Amino acid changes in a minibinder against an osmoprotectant transporter activator

The target was the osmoprotectant transporter activator from Noviherbaspirillum sp. UKPF54.

Target sequence: MTMPATASNAVDAARALLKQIQENFPVFRENKPLAIGIDKQLLAQMPDVNKKTLRIALGLHTGSSRYLKSMEKAVSRFNLDGTPAGDVDDTHRTHAAETLRARFKKAAEQKKAQQEALKAERQHAEKLRQLAEKFSPRH

Starting binder: SLAEAARIINAAADLAISLTEQYPFDVDDGEDDENVQIVFASLNLLASAIDNAEAEAKASSSSSSDDDGDDEEEEVEKIVDAAFDKYMKAFYN

Backbone model:
């Protein structure tokens, strides 16, 4: 009857749509730099798709680390049919590189903070254990 | 109001951009990944803000006997388009 997954949130719908797009279009599966206006090309071939769902799906795809890595070294953009659709300029390559670098830096800071918090927790737990052993009555 | 809807939608879009820029993710990552959860939550918040604004605009126009109700729906659409254009420019323009 109805084909959509449960509509619990927009991102779940967008992920399902993106999976469908990846199944039908190699430029998405291969994370190729996308033509400006690719959303219009997709709507022309999939006119029943919810526009908001598509825009979220494209945001997830183009914001992903795999896409940014492709954009960082990109020369050409590609239409939905795989034909060339213009060039990637230096500002877009630079932005992709900067985004990846910032993400890596933040991830390293988070890992360091997590390790420091875990270390402090272990030290505190060790003090409590030593205190408990010192004052623990014997049966 | 249209001004309140624009403010909320743009704030949600700005948050989604900021979090997407800060947190590494791939679409294949599992839902238990904290980075994926943060980025997805921001996009769901944006979608909810848009749904609320669209529903409010539709309620205003649904019983109108004139064309004036369509103006509010059209203005919400412009707000939504601008917010998504800003988001898309951040990542693939």
């Amino acid at each position: 009857m109805t084909m959509p997954a449960t509509a619990s949130n927009a991102v779940d719908a967008a992920r399902a749509l993106l999976k469908q797009i990846q199944e039908n279009f190699p430029v998405f599966r291969e994370n190729k730099p996308l033509a400006i206006g690719i959303d219009k090309q997709l709507l022309a071939q999939m006119p029943d798709v919810n526009k908001k769902t598509l825009r979220i799906a494209l945001g997830l795809h183009t914001g992903s680390s795999r896409y940014l890595k492709s954009m960082e070294k990109a020369v050409s953009r590609f239409n939905l049919d795989g034909t060339p659709a213009g060039d990637v300029d230096d500002t877009h390559r630079t932005h992709a590189a900067e985004t990846l670098r910032a993400r890596f830096k933040k991830a390293a800071e988070q890992k360091k903070a997590q390790q420091e918090a875990l270390k402090a927790e272990r030290q505190h737990a060790e003090k409590l254990r030593q205190l408990a052993e010192k004052f623990s009555p014997r049966h | 109001s249209l001004a309140e809807a624009a403010r909320i939608i743009n704030a949600a879009a700005d948050l989604a951009i900021s979090l997407t820029e800060q947190y590494p993710f791939d679409v294949d990552d599992g839902e238990d990944d904290e980075n994926v959860q943060i980025v997805f939550a921001s996009l769901n918040l944006l979608a909810s803000a848009i749904d609320n604004a669209e529903a409010e605009a539709k309620a205003s126009s649904s019983s109108s006997s004139d064309d004036d109700g369509d103006d509010e729906e059209e203005e919400v659409e412009k707000i939504v388009d601008a917010a998504f254009d800003k988001y898309m420019k951040a990542f693939y323009n």

All structures and binding changes reported here were predicted by computation, not observed in experiments.

1. The first mutant changed binder Phe25 to Tyr and Tyr92 to Trp, both in loops. Phe25 had rested against target Leu60, Gly63, Ser64 and Arg103, and Tyr92 against target Thr62. Predicted affinity held about steady, so the starting binder remained the parent sequence, the one on which mutants were built until a better one replaced it. Tyr25 gained hydrogen bonds to the target backbone but left target Arg103, while Trp92 shifted to target His92. Gains and losses may have cancelled.

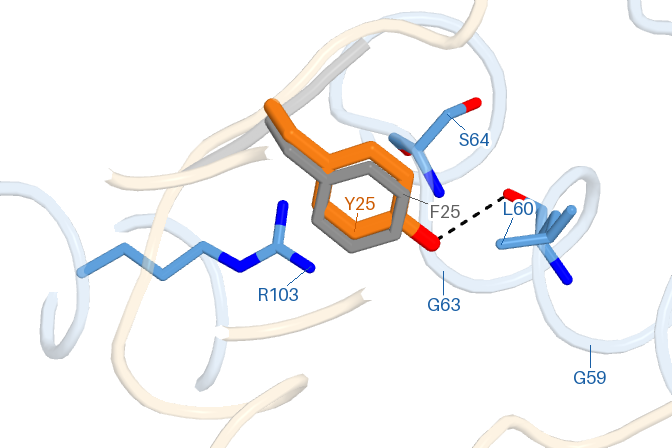
Binder Phe25 to Tyr, with the old side chain gray, the new one orange, and target Gly59, Leu60, Gly63, Ser64 and Arg103 blue. Dashes in these pictures mark polar contacts in a single prediction; the description keeps to bonds found in a majority of the models.

2. This mutant changed binder Glu31 to Ile (loop), Ala47 to Val (helix 2) and Asp81 to Glu (helix 3). Glu31 had formed a salt bridge with target Arg15, and Asp81 with target Lys51 and Arg55; Ala47 had only grazed the target. The mutant was expected to bind more weakly than the parent sequence. Val47 packed against target Ala10 and Ile56, but the bridges to Arg15 and Lys51 vanished, as did hydrogen bonds from binder Asn44 to the target backbone. The lost polar contacts probably outweighed the added packing.

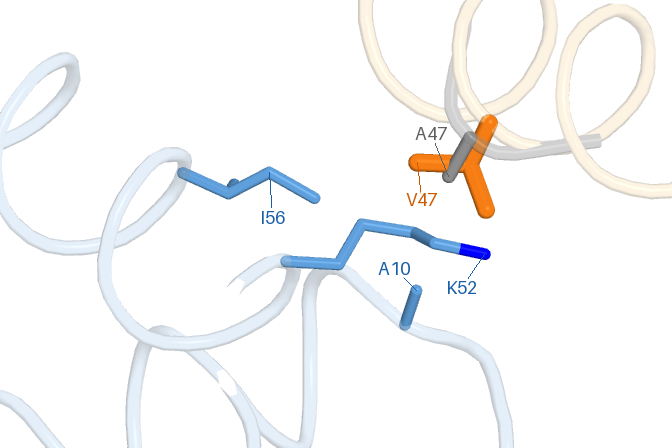
Binder Ala47 to Val, beside target Ala10, Lys52 and Ile56.

3. Binder Glu77 to Asp shortened a helix 3 residue that had brushed target Lys51. By prediction, the mutant bound about as well as the parent sequence, which was retained. Asp77 made no lasting contact, suggesting that this position contributed little.

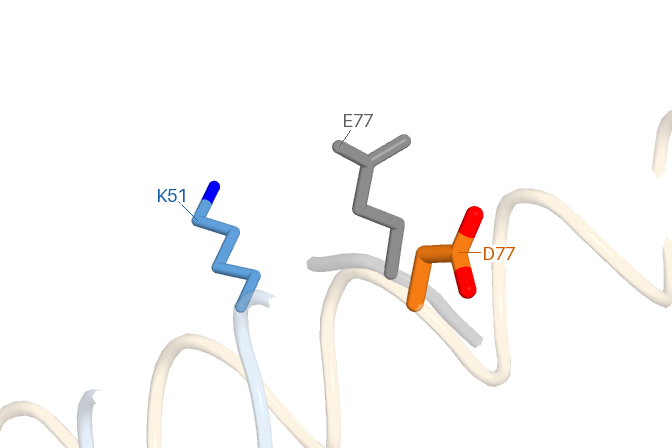
Binder Glu77 to Asp, with target Lys51.

4. Binder Asn44 to Leu in helix 2 accompanied Tyr92 to Gln and Asn93 to Met in the tail. Asn44 had hydrogen-bonded to the backbone of target Ala10 and Val11, while the tail residues had touched target Thr62, Arg77 and His92. The computed outcome was a far looser binder. Leu44, whose side chain cannot hydrogen-bond, lay against target Ala7 instead. Gln92 reached target Ala35 and Met93 reached target Ile36. Losing the asparagine's bonds was a plausible cause, though not an isolated one.

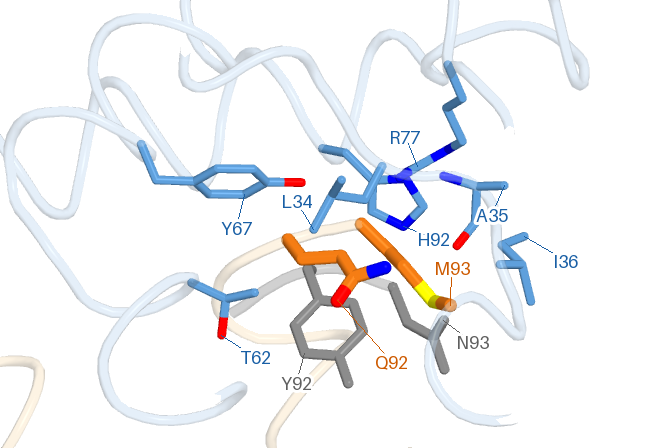
Binder Tyr92 to Gln and Asn93 to Met, near target Ala35, Ile36, Thr62, Arg77 and His92.

5. Binder Glu21 to Asp (helix 1) was paired with Asp51 to Ala (helix 2). Glu21 had skimmed target His95, Thr99 and Arg103, whereas Asp51 had formed a salt bridge with target Lys52. With these changes, predicted affinity fell. Asp21 remained peripheral and Ala51 had no stable partner, making the lost charge pair the likelier explanation.

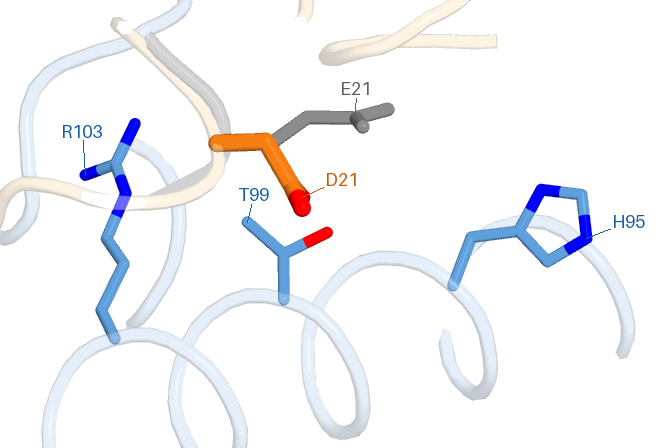
Binder Glu21 to Asp, with target His95, Thr99 and Arg103.

6. Binder Glu31 to Ile was combined with Asn44 to Asp. Glu31 had paired with target Arg15, and Asn44 had nestled against target Asn9, Ala10 and Val11. Much weaker binding was expected than for the parent sequence. Both new residues made only faint contact. Aspartate resembles asparagine in shape but is charged and lacks its hydrogen-bond donor, which may explain why the bonds to the target backbone disappeared.

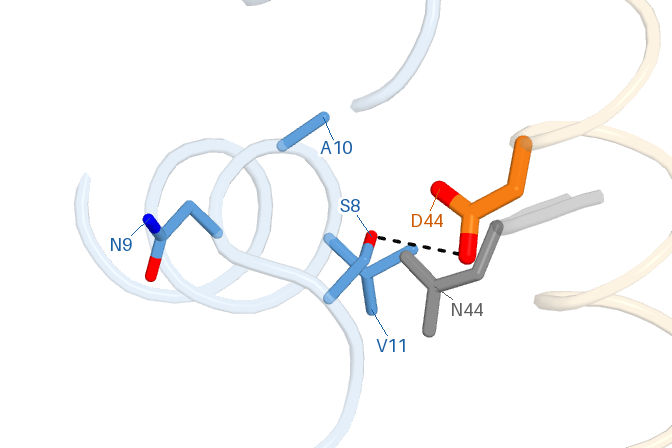
Binder Asn44 to Asp, beside target Ser8, Asn9, Ala10 and Val11.

7. Binder Asn44 to Phe, made alone, replaced the amide that had bonded to target Ala10 and Val11. Relative to the parent sequence, the mutant was predicted to bind far worse. The ring packed against target Ala7 and Ala10 without those hydrogen bonds, and some contacts elsewhere with target Arg15 and Lys52 lapsed. Hydrophobic bulk apparently could not replace a well-placed amide.

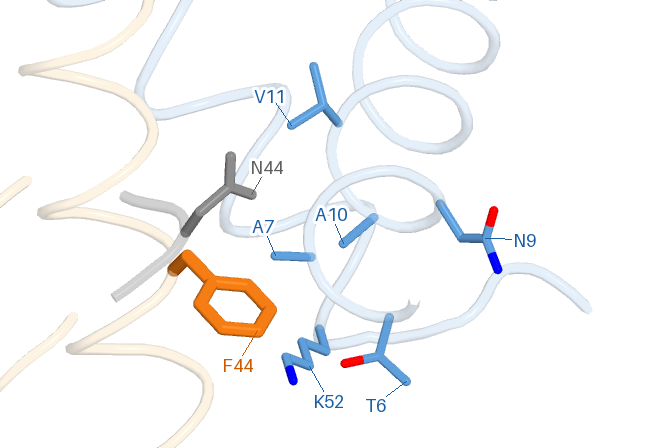
Binder Asn44 to Phe, near target Ala7, Asn9, Ala10, Val11 and Lys52.

8. This mutant changed binder Leu43 to Phe, Ala47 to Val and Asp81 to Phe. In helix 2, Leu43 had lain against target Ile56 and Leu60, and Ala47 had made only light contact; Asp81 had paired with target Lys51 and Arg55. The modelled result was a much looser binder. Phe43 kept the same partners and Val47 added packing, but Phe81 could form no salt bridges. Binder Asn44 lost its hydrogen bonds, as in mutant 2, hinting that the shared Val47 disturbed it.

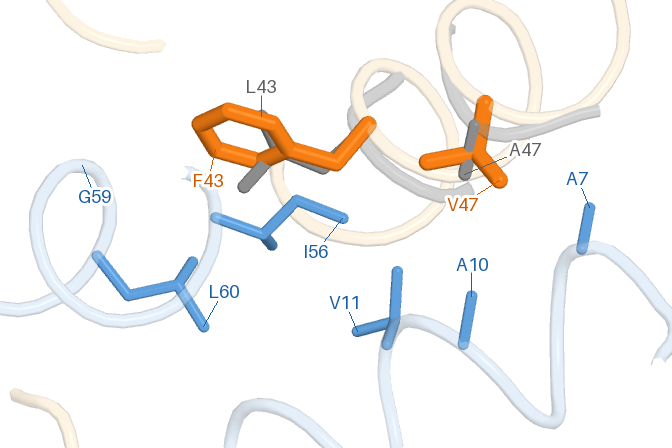
Binder Leu43 to Phe and Ala47 to Val, with target Ala10, Val11, Ile56 and Leu60.

9. Binder Thr20 to Ser removed a methyl group from a helix 1 residue whose backbone had hydrogen-bonded to target Arg103. Predicted affinity rose, and this mutant became the parent sequence. Ser20 kept that bond, while binder Glu21 gained a hydrogen bond to target His95 and the backbone of binder Tyr23 bonded to target Arg103. Serine's own contacts did not explain the gain; perhaps its smaller size let neighbouring residues settle.

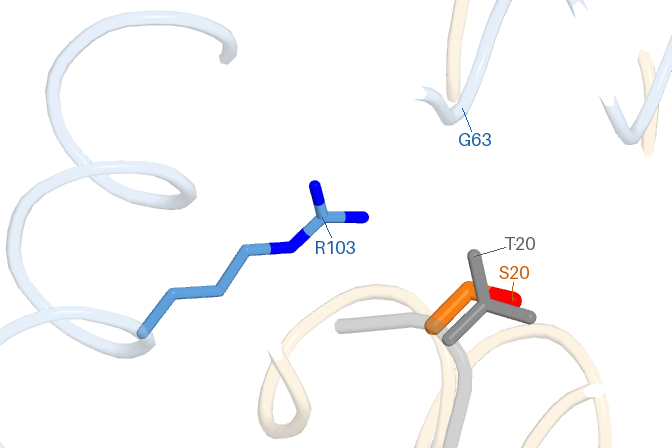
Binder Thr20 to Ser, beside target Gly63 and Arg103.

10. Binder Glu21 to Thr, Asp26 to Trp and Asp51 to Glu came together. Glu21 had bonded to target His95, loop residue Asp26 to the backbone of target Ser65 and Arg66, and Asp51 to target Lys52. The mutant was expected to bind more weakly than the new parent sequence. None of the replacements kept those bonds. Glu51 lost its salt bridge despite retaining the charge, suggesting that side-chain length mattered there.

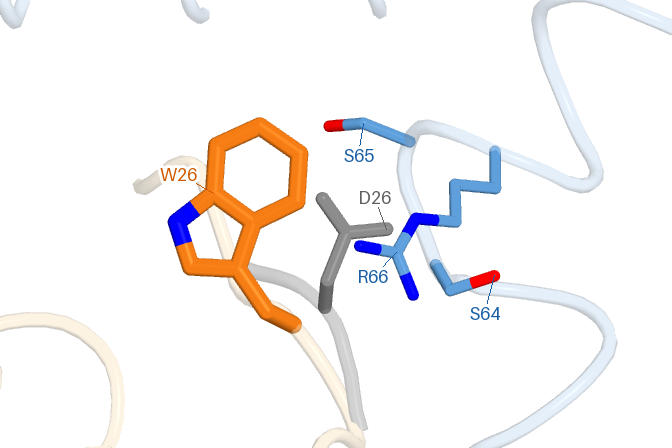
Binder Asp26 to Trp, with target Ser64, Ser65 and Arg66.

11. Binder Phe91 to Ser replaced a helix 3 ring that had sat against target Thr62, Gly63 and His95. By prediction, the mutant bound far worse than the parent sequence. Ser91 scarcely reached the surface, and the hydrogen bonds gained in mutant 9 disappeared. The ring probably both filled space and steadied other parts of the interface.

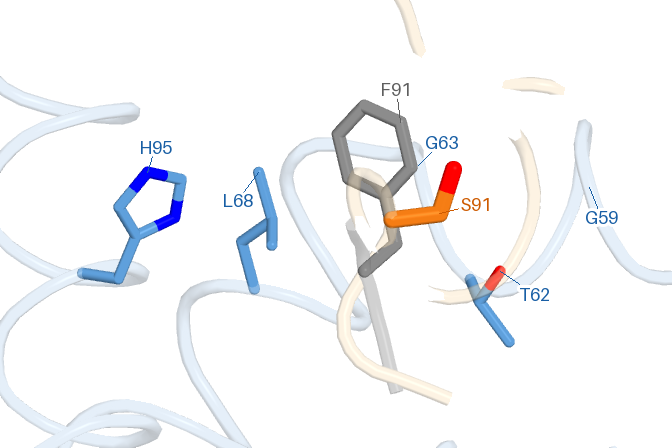
Binder Phe91 to Ser, near target Gly59, Thr62, Gly63 and His95.

12. Binder Ser20 to Gln and Gln22 to Leu in helix 1 accompanied Phe84 to Lys in helix 3. Ser20 had bonded to target Arg103, Gln22 had grazed the area around target Lys106, and Phe84 had packed against target Lys52, Arg55 and Ile56. The computed outcome was a far looser binder. It could not be placed reliably on the target, so its contacts were unknown. Charge repulsion between binder Lys84 and that basic patch was one possible cause.

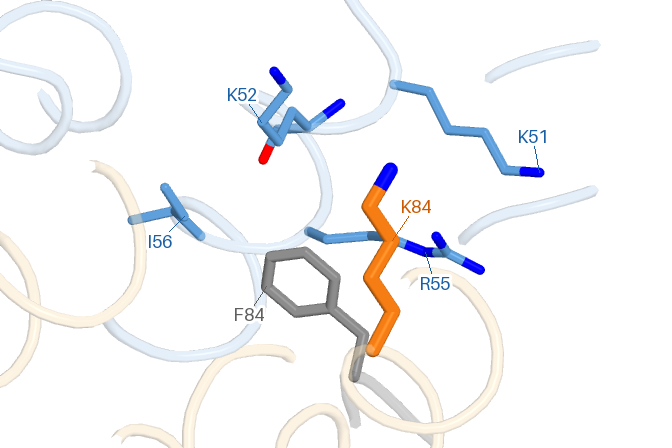
Binder Phe84 to Lys, with the mutant laid onto the earlier pose beside target Lys51, Lys52, Arg55 and Ile56.

13. This mutant changed binder Asn35 to Ser and Phe40 to Glu in helix 2, and Met88 to Asp in helix 3. Asn35 had hydrogen-bonded to target Gln110, Phe40 had leaned on target Val11, Arg15 and Leu60, and Met88 had touched target Leu58. Predicted affinity rose, and all three changes entered the parent sequence. Ser35 kept the hydrogen bond. Glu40 still touched target Val11 and formed a salt bridge with target Arg15, while Asp88 paired with target Arg55, which binder Asp81 released. Matching these arginines with acids probably helped, although no change was tested alone.

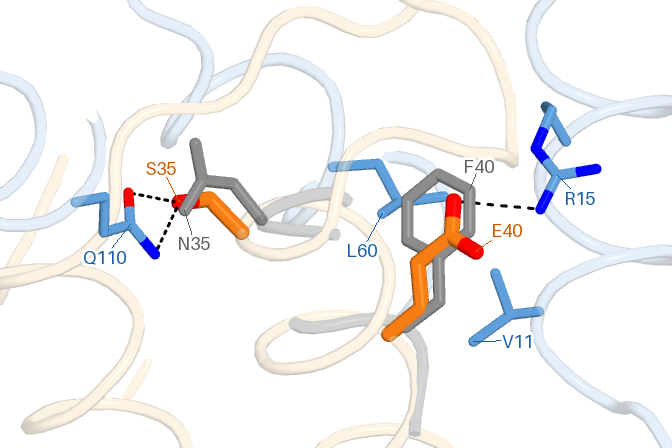
Binder Phe40 to Glu and Asn35 to Ser, with target Val11, Arg15, Leu60 and Gln110.

14. Binder Glu21 to Leu was paired with Phe25 to Thr. Glu21 had contacted target His95, while Phe25 had covered target Leu60, Gly63, Ser64 and Arg103 and bonded through its backbone to target Ser65. The mutant was expected to bind more tightly and became the parent sequence. Leu21 made little contact, but Thr25 hydrogen-bonded to the backbone of target Leu60, Gly63 and Ser64, and binder Asp26 now paired with target Arg15. A compact hydroxyl-bearing residue may have suited this spot better than the bulky tyrosine of mutant 1, though Leu21 could also have contributed.

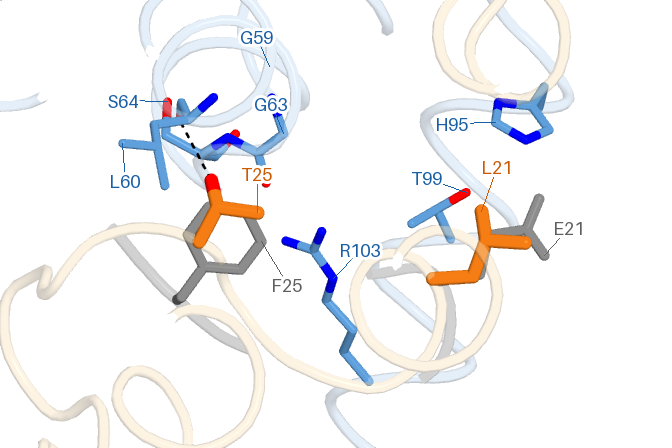
Binder Phe25 to Thr and Glu21 to Leu, near target Leu60, Gly63, Ser64, His95 and Arg103.

15. Binder Gln22 to Ser was combined with Thr25 to Asp. Gln22 had hydrogen-bonded to target Lys106, and Thr25 to the backbone of target Leu60, Gly63 and Ser64. Relative to the parent sequence, predicted binding was far worse. Ser22 touched target Lys106 without bonding, and Asp25 gave up threonine's hydrogen bonds for others with target Ser65. A carboxylate cannot donate to backbone carbonyls as a hydroxyl can, which may have unsettled the loop.

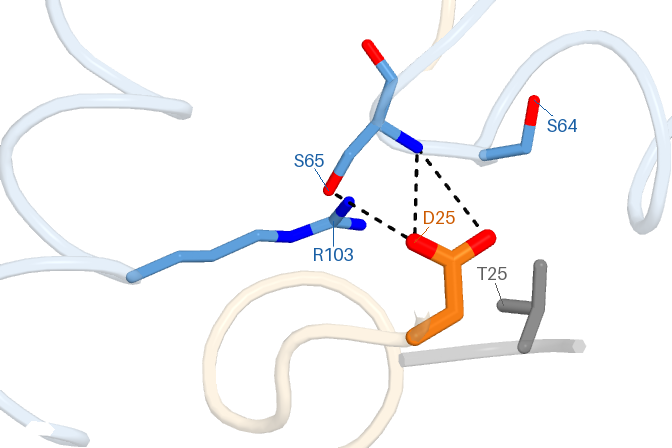
Binder Thr25 to Asp, with the old binder laid onto the new pose beside target Ser64, Ser65 and Arg103.

16. Binder Asn44 to His accompanied Asp85 to Asn and Ala90 to Ser, the latter two in helix 3. Asn44 had bonded to target Ala10 and Val11, Asp85 had paired with target Arg55, and the Ala90 backbone had bonded to target His95. The modelled result was a much looser binder. His44 still packed against target Asn9 and Val11 but lacked the hydrogen bonds. Asn85 reduced a salt bridge to a hydrogen bond, and Ser90 kept its backbone contact. Losing Asn44 again seemed the likeliest cause.

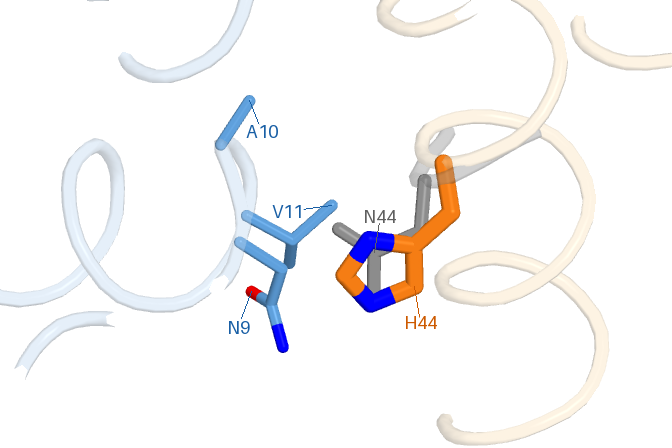
Binder Asn44 to His, with target Asn9, Ala10 and Val11.

The best design was mutant 14, predicted to bind far better than the starting binder, with a confidently modelled interface. It carried Thr20 to Ser, Glu21 to Leu, Phe25 to Thr, Asn35 to Ser, Phe40 to Glu and Met88 to Asp.

Final binder: SLAEAARIINAAADLAISLSLQYPTDVDDGEDDESVQIVEASLNLLASAIDNAEAEAKASSSSSSDDDGDDEEEEVEKIVDAAFDKYDKAFYN

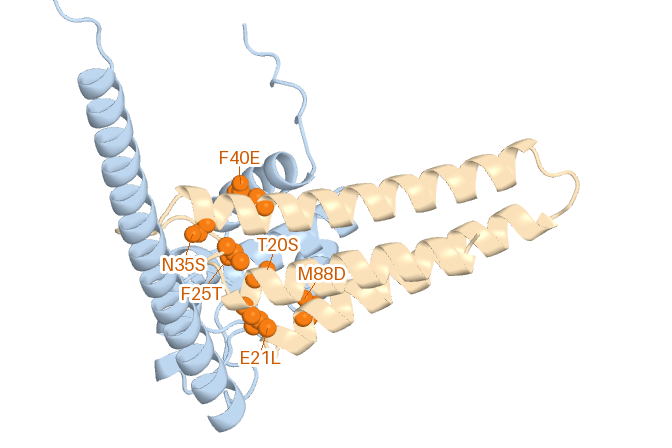
The whole final complex, with the target pale blue, the binder pale orange and side chains that differ from the start as orange spheres.

The predictions favored a binder that met the target's backbone with compact, neutral polar side chains: Asn44 at target Ala10 and Val11, and Thr25 at target Leu60, Gly63 and Ser64. They also favored acids facing the target's basic residues, with binder Asp26 and Glu40 at target Arg15, Asp51 at target Lys52, Asp81 at target Lys51, and Asp85 and Asp88 at target Arg55. Binder Leu43, Phe84 and Phe91 supplied hydrophobic packing, and serine was preferred to threonine at binder position 20.

The clearest things to avoid in the binder were replacing Asn44 and shrinking Phe91 to serine. Combined changes argued, less directly, against removing salt-bridging acids, enlarging Ala47, or placing aspartate at position 25 or lysine at position 84.